# Interface review of a minibinder against SdhE

The target was FAD assembly factor SdhE from Rhodobacterales.

Target sequence: MGAQNVTELEIAMPQFSPKNAVKPVGESIEIRRKRLKIRAWRRGIKEMDLLIGGYADAHLADMDAAALDEFETLMDEHDQDLLSYATGLKPVPDHLKSMLERVIADADHPSWGLMG

Starting binder: PSEEEQLRAIARRIAARVAATGRLSRDEFDQVLLVVLELSGSPGRASRIIEIVAFLYEKGRYLDIARILEALLRSPEAAERAAEEIRNR

Co-folded model of the target and the binder:
């Protein structure tokens, strides 16, 4: 059993694949928003809690299904990668750029520098 | 149906699927956390149960999570007792 198989699959498939291929069924949009709020606040890095959770608190209620898809896709990224993108240490993948820029622009955190 | 009715239906469905398959997806785990947050009766109880459920998920102990959900459907107190007993095994 190799972690290599997961890595090769990600490399061999150039288009997006959600990290979580199975979506909940029968979920109302209101329940989905509540689930995503929990996902936003249970990050592995405190800075990501504040950035992502703060955006969720401010905007989840107003997101339509397409916006929820965008936000969920961003949140599927590992927190170390999100931090690297948010601080400019790594280039932001094109498919995440619009959502991440909106999240950063909404944040009132001088430490991000990107608000500037 | 009300949000409580929807959350109880989700809890029943997840518990049944875990009992049948032994599997719990990441999205189902997030639903479990929501169910516990909303149905535990207090933020303190919810926090304690969520900590245990997250630990069980990291260990792949999905049937134990299903048992906590079944207890929660009976009462918040039953869920907390079940979670504590399961943690101490």
């Amino acid at each position: 059993m190799g972690a290599q198989n997961v890595t090769e699959l990600e490399i061999a498939m150039p288009q997006f694949s959600p990290k979580n291929a199975v979506k909940p069924v029968g979920e109302s949009i209101e329940i989905r928003r509540k689930r995503l709020k929990i996902r936003a606040w249970r990050r592995g890095i405190k800075e990501m809690d504040l950035l992502i959770g703060g955006y969720a608190d401010a905007h989840l209620a107003d997101m339509d299904a397409a916006a929820l898809d965008e936000f969920e896709t961003l949140m599927d990224e590992h927190d170390q990668d999100l931090l690297s993108y948010a601080t400019g240490l790594k280039p932001v993948p094109d498919h995440l750029k619009s959502m991440l820029e909106r999240v950063i622009a909404d944040a009132d955190h001088p430490s991000w520098g990107l608000m500037g | 149906p009300s949000e409580e009715e929807q959350l109880r239906a989700i809890a029943r469905r997840i518990a049944a699927r875990v009992a049948a398959t032994g599997r719990l997806s990441r999205d189902e785990f997030d639903q479990v956390l929501l169910v516990v947050l909303e149905l535990s009766g207090s933020p303190g109880r919810a926090s304690r149960i969520i900590e245990i459920v997250a630990f069980l998920y990291e260990k792949g102990r999905y049937l134990d999570i299903a048992r906590i959900l079944e207890a929660l459907l009976r009462s918040p107190e039953a869920a907390e007792r079940a979670a504590e007993e399961i943690r101490n095994r």

Nothing here was measured; every structure and every effect on binding is a prediction.

## The binder's second helix and the loop before it

The first mutant changed leucine 33 to tyrosine in the binder's second helix, where the leucine rested against target Ile38. It was predicted to bind more tightly and became the running best. Tyr33 kept that contact and reached target Arg42, adding packing and a hydrogen bond. The longer reach may have helped in this setting, although the binder's placement also shifted.

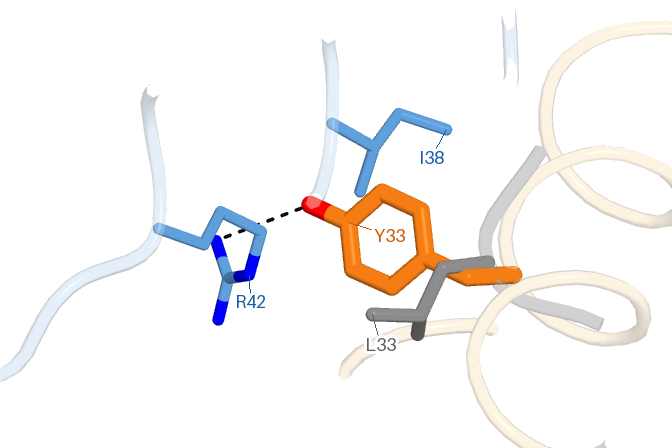
Leucine 33 to tyrosine, with the old side chain gray, the new one orange, and target Ile38 and Arg42 blue. Each close-up shows one of several predicted models, with close polar atoms joined by dashes; the description keeps to bonds found in a majority of the models.

Leucine 34 to serine came with glutamate 38 to aspartate. The leucine lay against target Lys34 and Ile38, while the glutamate only grazed that lysine. The result was a large predicted loss, and both swaps were dropped. The mutant could not be placed reliably on the target. Losing the leucine's nonpolar bulk was a plausible cause, but neither swap was tried alone.

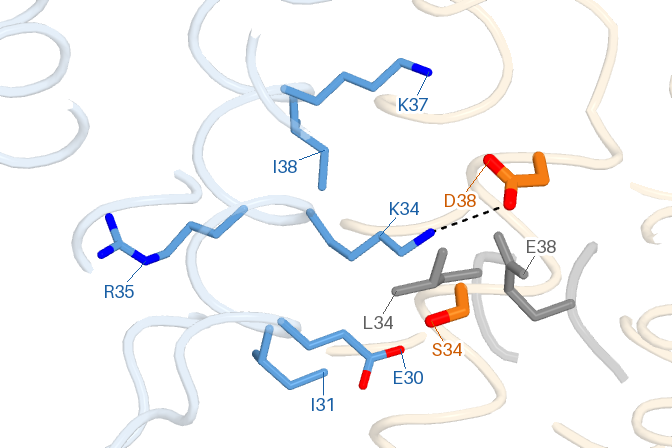
Leucine 34 to serine and glutamate 38 to aspartate, near target Lys34, Arg35 and Ile38.

Arginine 23 to glutamate was paired with aspartate 27 to alanine. The loop arginine had no lasting partner; the aspartate touched target Pro24 and formed a salt bridge with target Arg39, close to the target's acidic Glu72 and Asp76. Predicted binding was essentially unchanged, so the running best stood. The binder shifted, and Ala27 kept only the proline contact. Relief from repulsion may have offset the lost bridge.

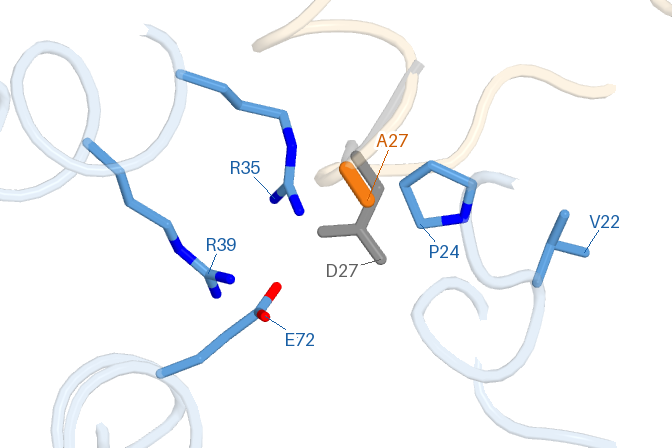
Aspartate 27 to alanine, near target Pro24, Arg39 and Glu72.

The next mutant combined glutamine 31 to methionine with isoleucine 50 to threonine. The glutamine met target Pro24 and Arg35 and hydrogen-bonded to target Glu27; the isoleucine, in the third helix, made no consistent contact. The pair gave a large predicted gain and was carried forward. Met31 packed against all three of the glutamine's partners plus target Ile31, while Thr50 stayed out of the interface.

As the binder resettled, its Ile10 met target Ile31, its Arg17 and Ser25 engaged target Val22, and its Gln6 lost a hydrogen bond to target Ser28. A flexible nonpolar side chain probably suited the proline and isoleucine surface better than an amide, though this mutant could not separate the two swaps.

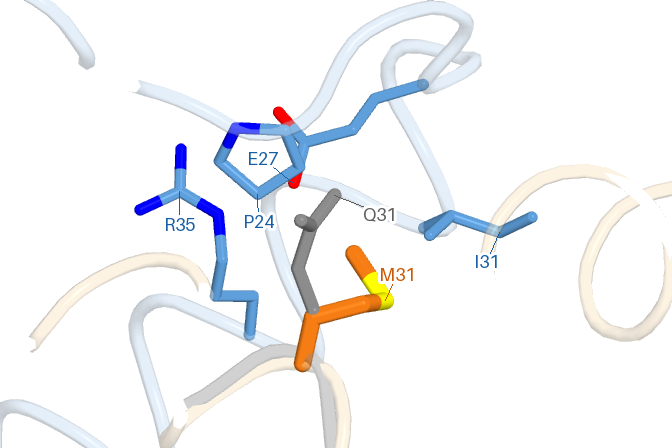
Glutamine 31 to methionine among target Pro24, Glu27, Ile31 and Arg35, with the old binder overlaid on the new pose.

Changing tyrosine 33 to leucine then removed the ring that touched target Ile38 and hydrogen-bonded to target Arg42. The swap was computed to be neutral, and Tyr33 stayed. Leucine now reached both target residues without the hydrogen bond, suggesting that packing was enough in the new arrangement.

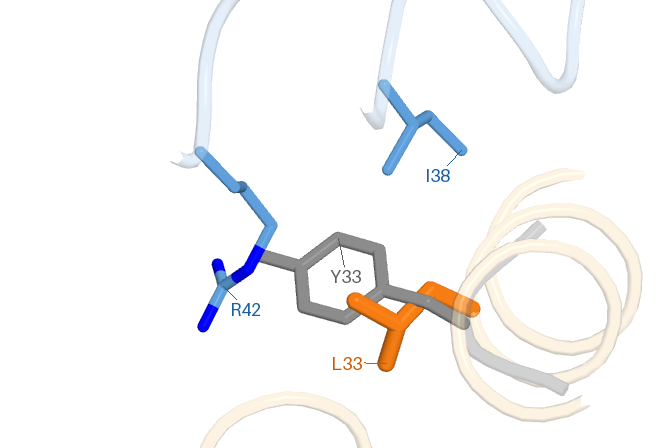
Tyrosine 33 to leucine, beside target Ile38 and Arg42.

Arginine 23 to tyrosine accompanied methionine 31 to glutamine. The arginine still lacked a partner, whereas the methionine sat among target Pro24, Glu27, Ile31 and Arg35. This mutant was predicted to bind more weakly and was set aside. Tyr23 found target Asn20 and Gln31 regained its hydrogen bond, but binder positions 10 and 31 both lost touch with target Ile31. That thinner packing probably outweighed the additions.

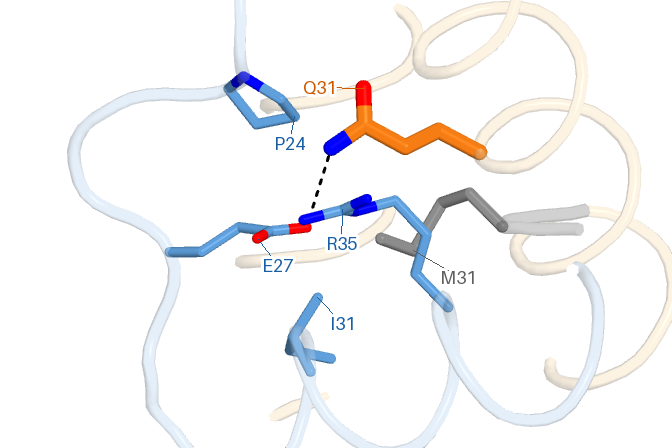
Methionine 31 to glutamine, among target Pro24, Glu27, Ile31 and Arg35.

Aspartate 27 to tyrosine replaced a residue that lay against target Lys23 and Pro24 and formed salt bridges with target Lys23, Arg35 and Arg39, still near the two target acids. Predicted binding held level, and the swap was not adopted. The ring touched target Ala21, Lys23, Pro24, Glu72 and Asp76, hydrogen-bonding to the last. These contacts apparently made up for the bridges.

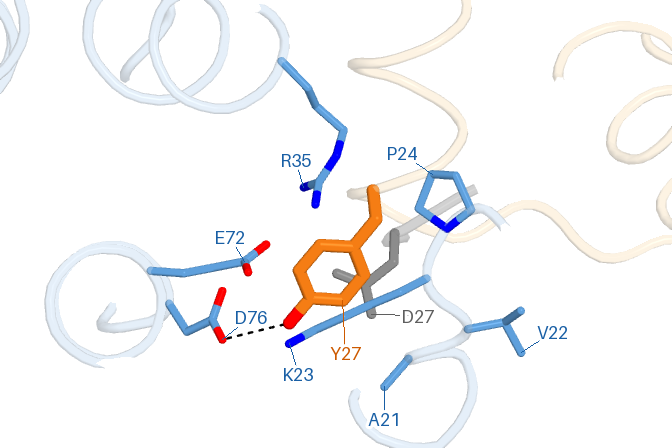
Aspartate 27 to tyrosine near target Lys23, Pro24, Glu72 and Asp76, with the old binder overlaid on the new pose.

Aspartate 27 to alanine, on its own, removed the same three salt bridges. It too made little predicted difference and was not kept. Ala27 touched target Pro24 and Arg35. In this patch of mixed charge, the aspartate's attractions were probably balanced by repulsion and the cost of shedding water.

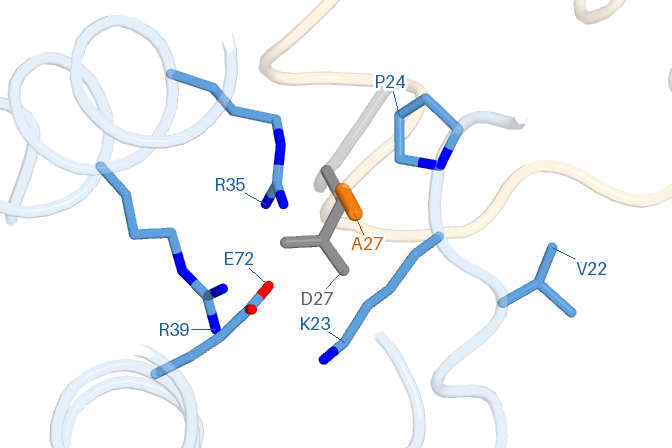
Aspartate 27 to alanine, near target Lys23, Pro24, Arg35 and Arg39.

## Contacts along the target's N-terminal stretch

Arginine 17 to methionine, in the first helix, was combined with aspartate 30 to histidine in the second. The arginine leaned on target Val22, and the aspartate on target Arg35, Ile38 and Arg39. The pair was computed to be unfavorable and was dropped. Met17 held no lasting contact, His30 traded target Arg35 for target Met13, and binder Arg26 let go of target Arg39 and Arg42. Either swap could have been responsible.

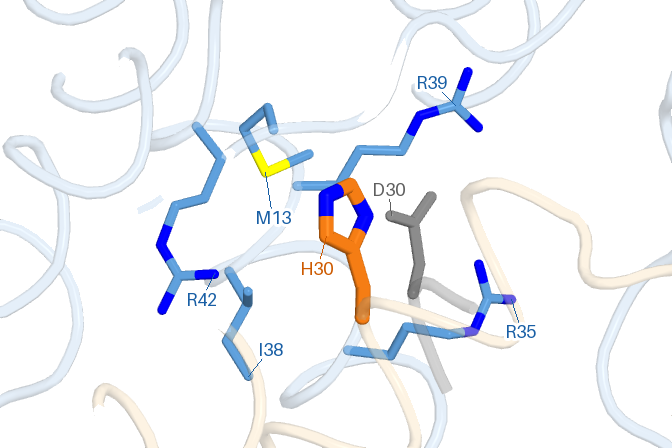
Aspartate 30 to histidine near target Met13, Arg35, Ile38 and Arg39, with the old binder overlaid on the new pose.

Glutamate 58 to glutamine and tyrosine 62 to glutamate altered the third and fourth helices. The glutamate brushed target Pro14, and the tyrosine rested on it. Predicted binding hardly moved, leaving the running best in place. Gln58 skimmed target Ala12 and Met13, and Glu62 had no regular partner, so the proline contact seemed to be worth little.

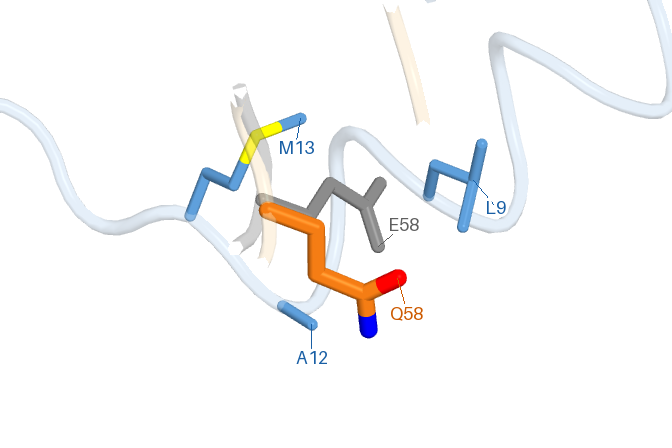
Glutamate 58 to glutamine near target Leu9, Ala12 and Met13, with the old binder overlaid on the new pose.

Arginine 17 to isoleucine changed only the first-helix residue lying against target Val22. It was predicted to weaken binding, and Arg17 was retained. Both Ile17 and binder Ser25 lost hold of the valine, although the binder's loop gained contacts with target Phe16 and Ser17. Since methionine had also missed the valine, arginine's long reach may have mattered more than hydrophobicity.

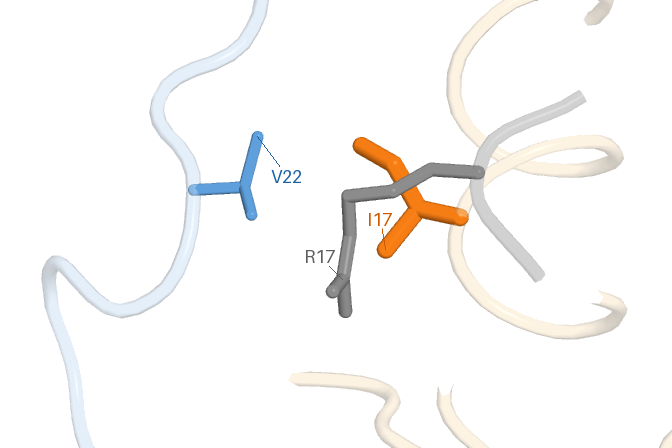
Arginine 17 to isoleucine beside target Val22, with the old binder overlaid on the new pose.

## Target Ile31 and the neighboring loop

Methionine 31 to glutamine was next made alone, at the site bounded by target Pro24, Glu27, Ile31 and Arg35. The mutant was predicted to bind far more weakly, so Met31 stayed. Gln31 hydrogen-bonded to target Glu27 but missed target Ile31, and binder Arg17 and Ser25 released target Val22. With Thr50 still present, this tied the earlier gain to methionine, probably through its nonpolar packing. It also suggested that Tyr23 had softened the same reversal before.

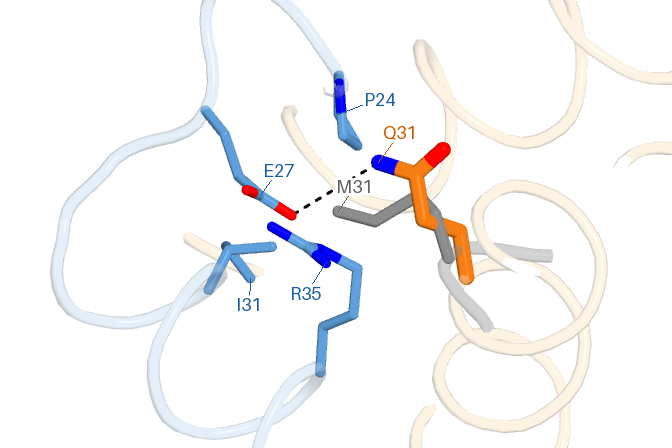
Methionine 31 to glutamine, with target Pro24, Glu27, Ile31 and Arg35.

Glutamate 3 to threonine shortened a first-helix residue that touched target Ile31 and formed a salt bridge with target Lys34. The computed effect was negligible, and the swap was left out. Thr3 only grazed the isoleucine and made no bridge. A charge pair so near the binder's end was probably exposed and contributed little.

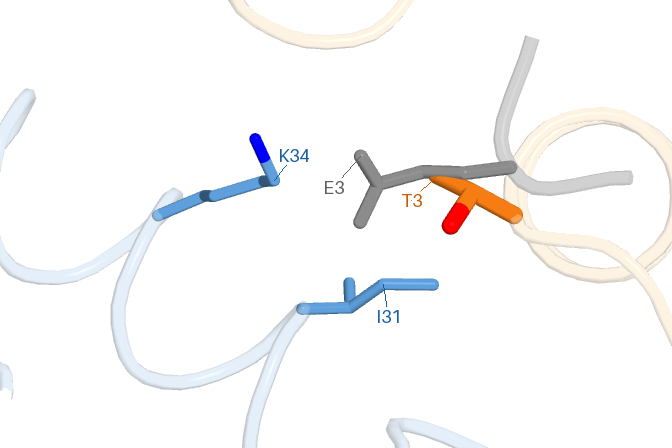
Glutamate 3 to threonine, beside target Ile31 and Lys34.

Arginine 23 to alanine and aspartate 27 to alanine trimmed the unpartnered loop residue and the acid bridging target Lys23, Arg35 and Arg39. There was no clear predicted gain or loss, and neither was kept. Ala23 remained unengaged, while Ala27 touched target Lys23 and Arg35. The charge at binder position 27 again looked dispensable.

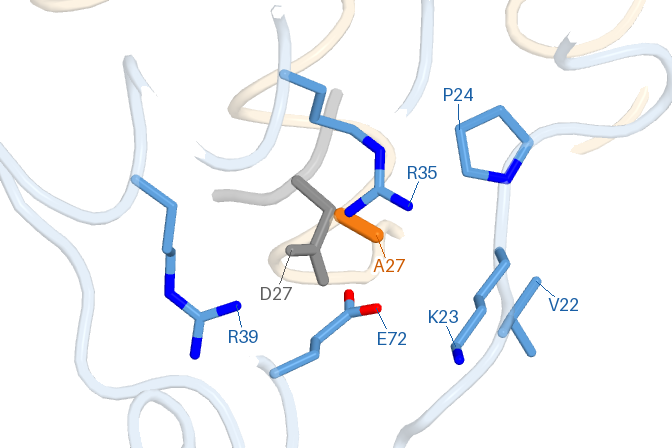
Aspartate 27 to alanine, with target Lys23, Arg35, Arg39 and Glu72.

Leucine 7 to tyrosine enlarged a first-helix residue resting on target Ile31. The mutant was predicted to bind about as well as the running best, which stood. Tyr7 kept that contact, but binder Leu34 lost target Ile38 and binder Glu38 lost its bridge to target Lys34. The ring seemed to be tolerated without finding a new partner.

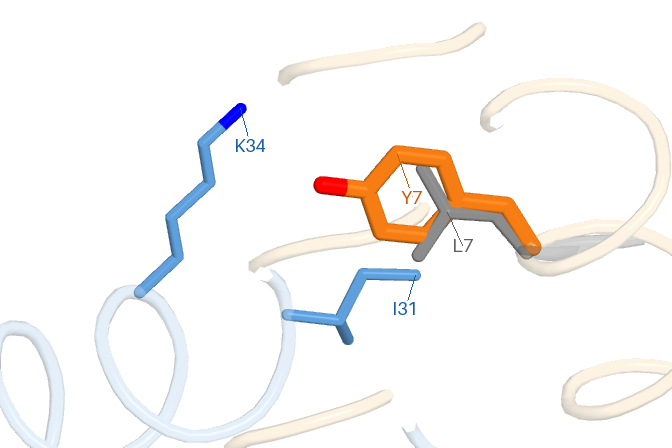
Leucine 7 to tyrosine, beside target Ile31 and Lys34.

Aspartate 27 to alanine was then joined by glutamate 28 to phenylalanine. The aspartate held its three salt bridges, and the glutamate lay against target Val22. The pair was computed to be strongly unfavorable and was discarded. No dependable bound arrangement emerged, so contacts could not explain the loss. Because the alanine alone had been neutral, suspicion fell on the bulky phenylalanine, by itself or in combination.

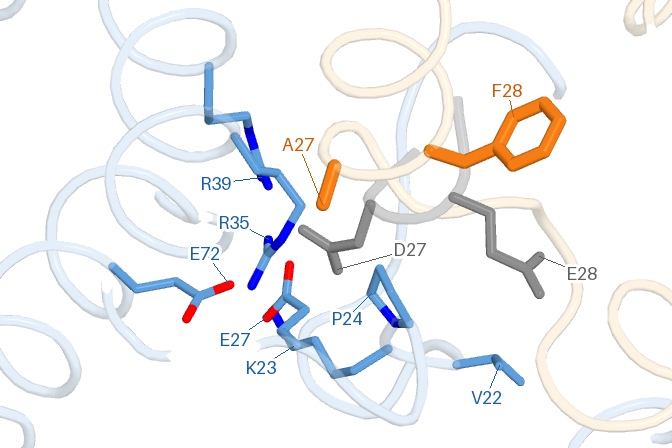
Aspartate 27 to alanine and glutamate 28 to phenylalanine near target Val22, Lys23 and Pro24, with the mutant overlaid on the earlier pose.

Isoleucine 10 to leucine came with alanine 54 to tryptophan. The isoleucine fitted against target Gly26, Glu27 and Ile31, while the third-helix alanine just reached target Arg42. A large predicted loss followed, and neither swap was kept. Leu10 touched target Pro24 and Ile31, Trp54 met target Met13, Pro14 and Phe16, and binder Met31 lost target Glu27. Either the altered branching or the added bulk may have disturbed the central packing.

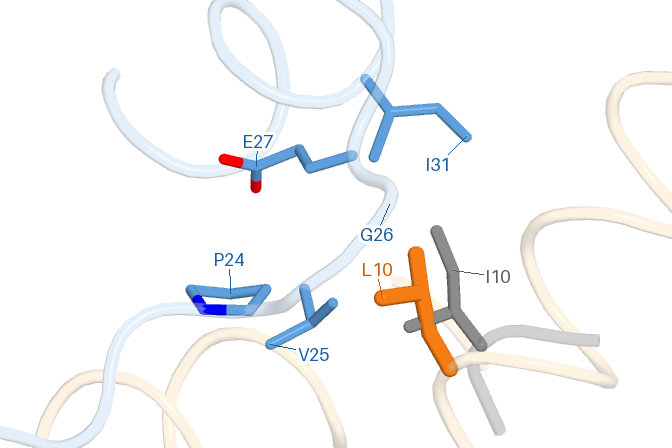
Isoleucine 10 to leucine, near target Pro24, Gly26, Glu27 and Ile31.

## The whole interface

The best design overall carried leucine 33 to tyrosine, glutamine 31 to methionine and isoleucine 50 to threonine. It was predicted to bind far more tightly than the starting binder, with a confidently modelled interface.

Final binder: PSEEEQLRAIARRIAARVAATGRLSRDEFDMVYLVVLELSGSPGRASRITEIVAFLYEKGRYLDIARILEALLRSPEAAERAAEEIRNR

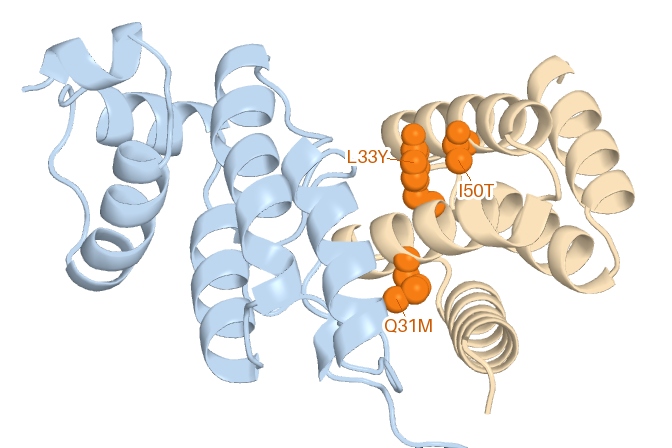
The final complex, with the target pale blue, the binder pale orange and the side chains changed from the start as orange spheres.

Above all, the predictions favored nonpolar packing around target Pro24 and Ile31, with methionine rather than glutamine at binder position 31. They also favored the long arginine at binder position 17, against target Val22. Keeping binder Ile10, Glu28, Asp30, Leu34 and a small residue at 54 looked prudent, although that evidence came from paired swaps. Once Met31 was present, either tyrosine or leucine at binder position 33 covered target Ile38 and Arg42.

Binder positions 3, 7, 23, 27, 58 and 62 accepted changes with little predicted effect, even where salt bridges disappeared. The predictions argued against placing small or polar residues at the nonpolar center, putting a bulky ring at binder position 28, or giving up central packing for extra contacts with the target's N-terminal stretch.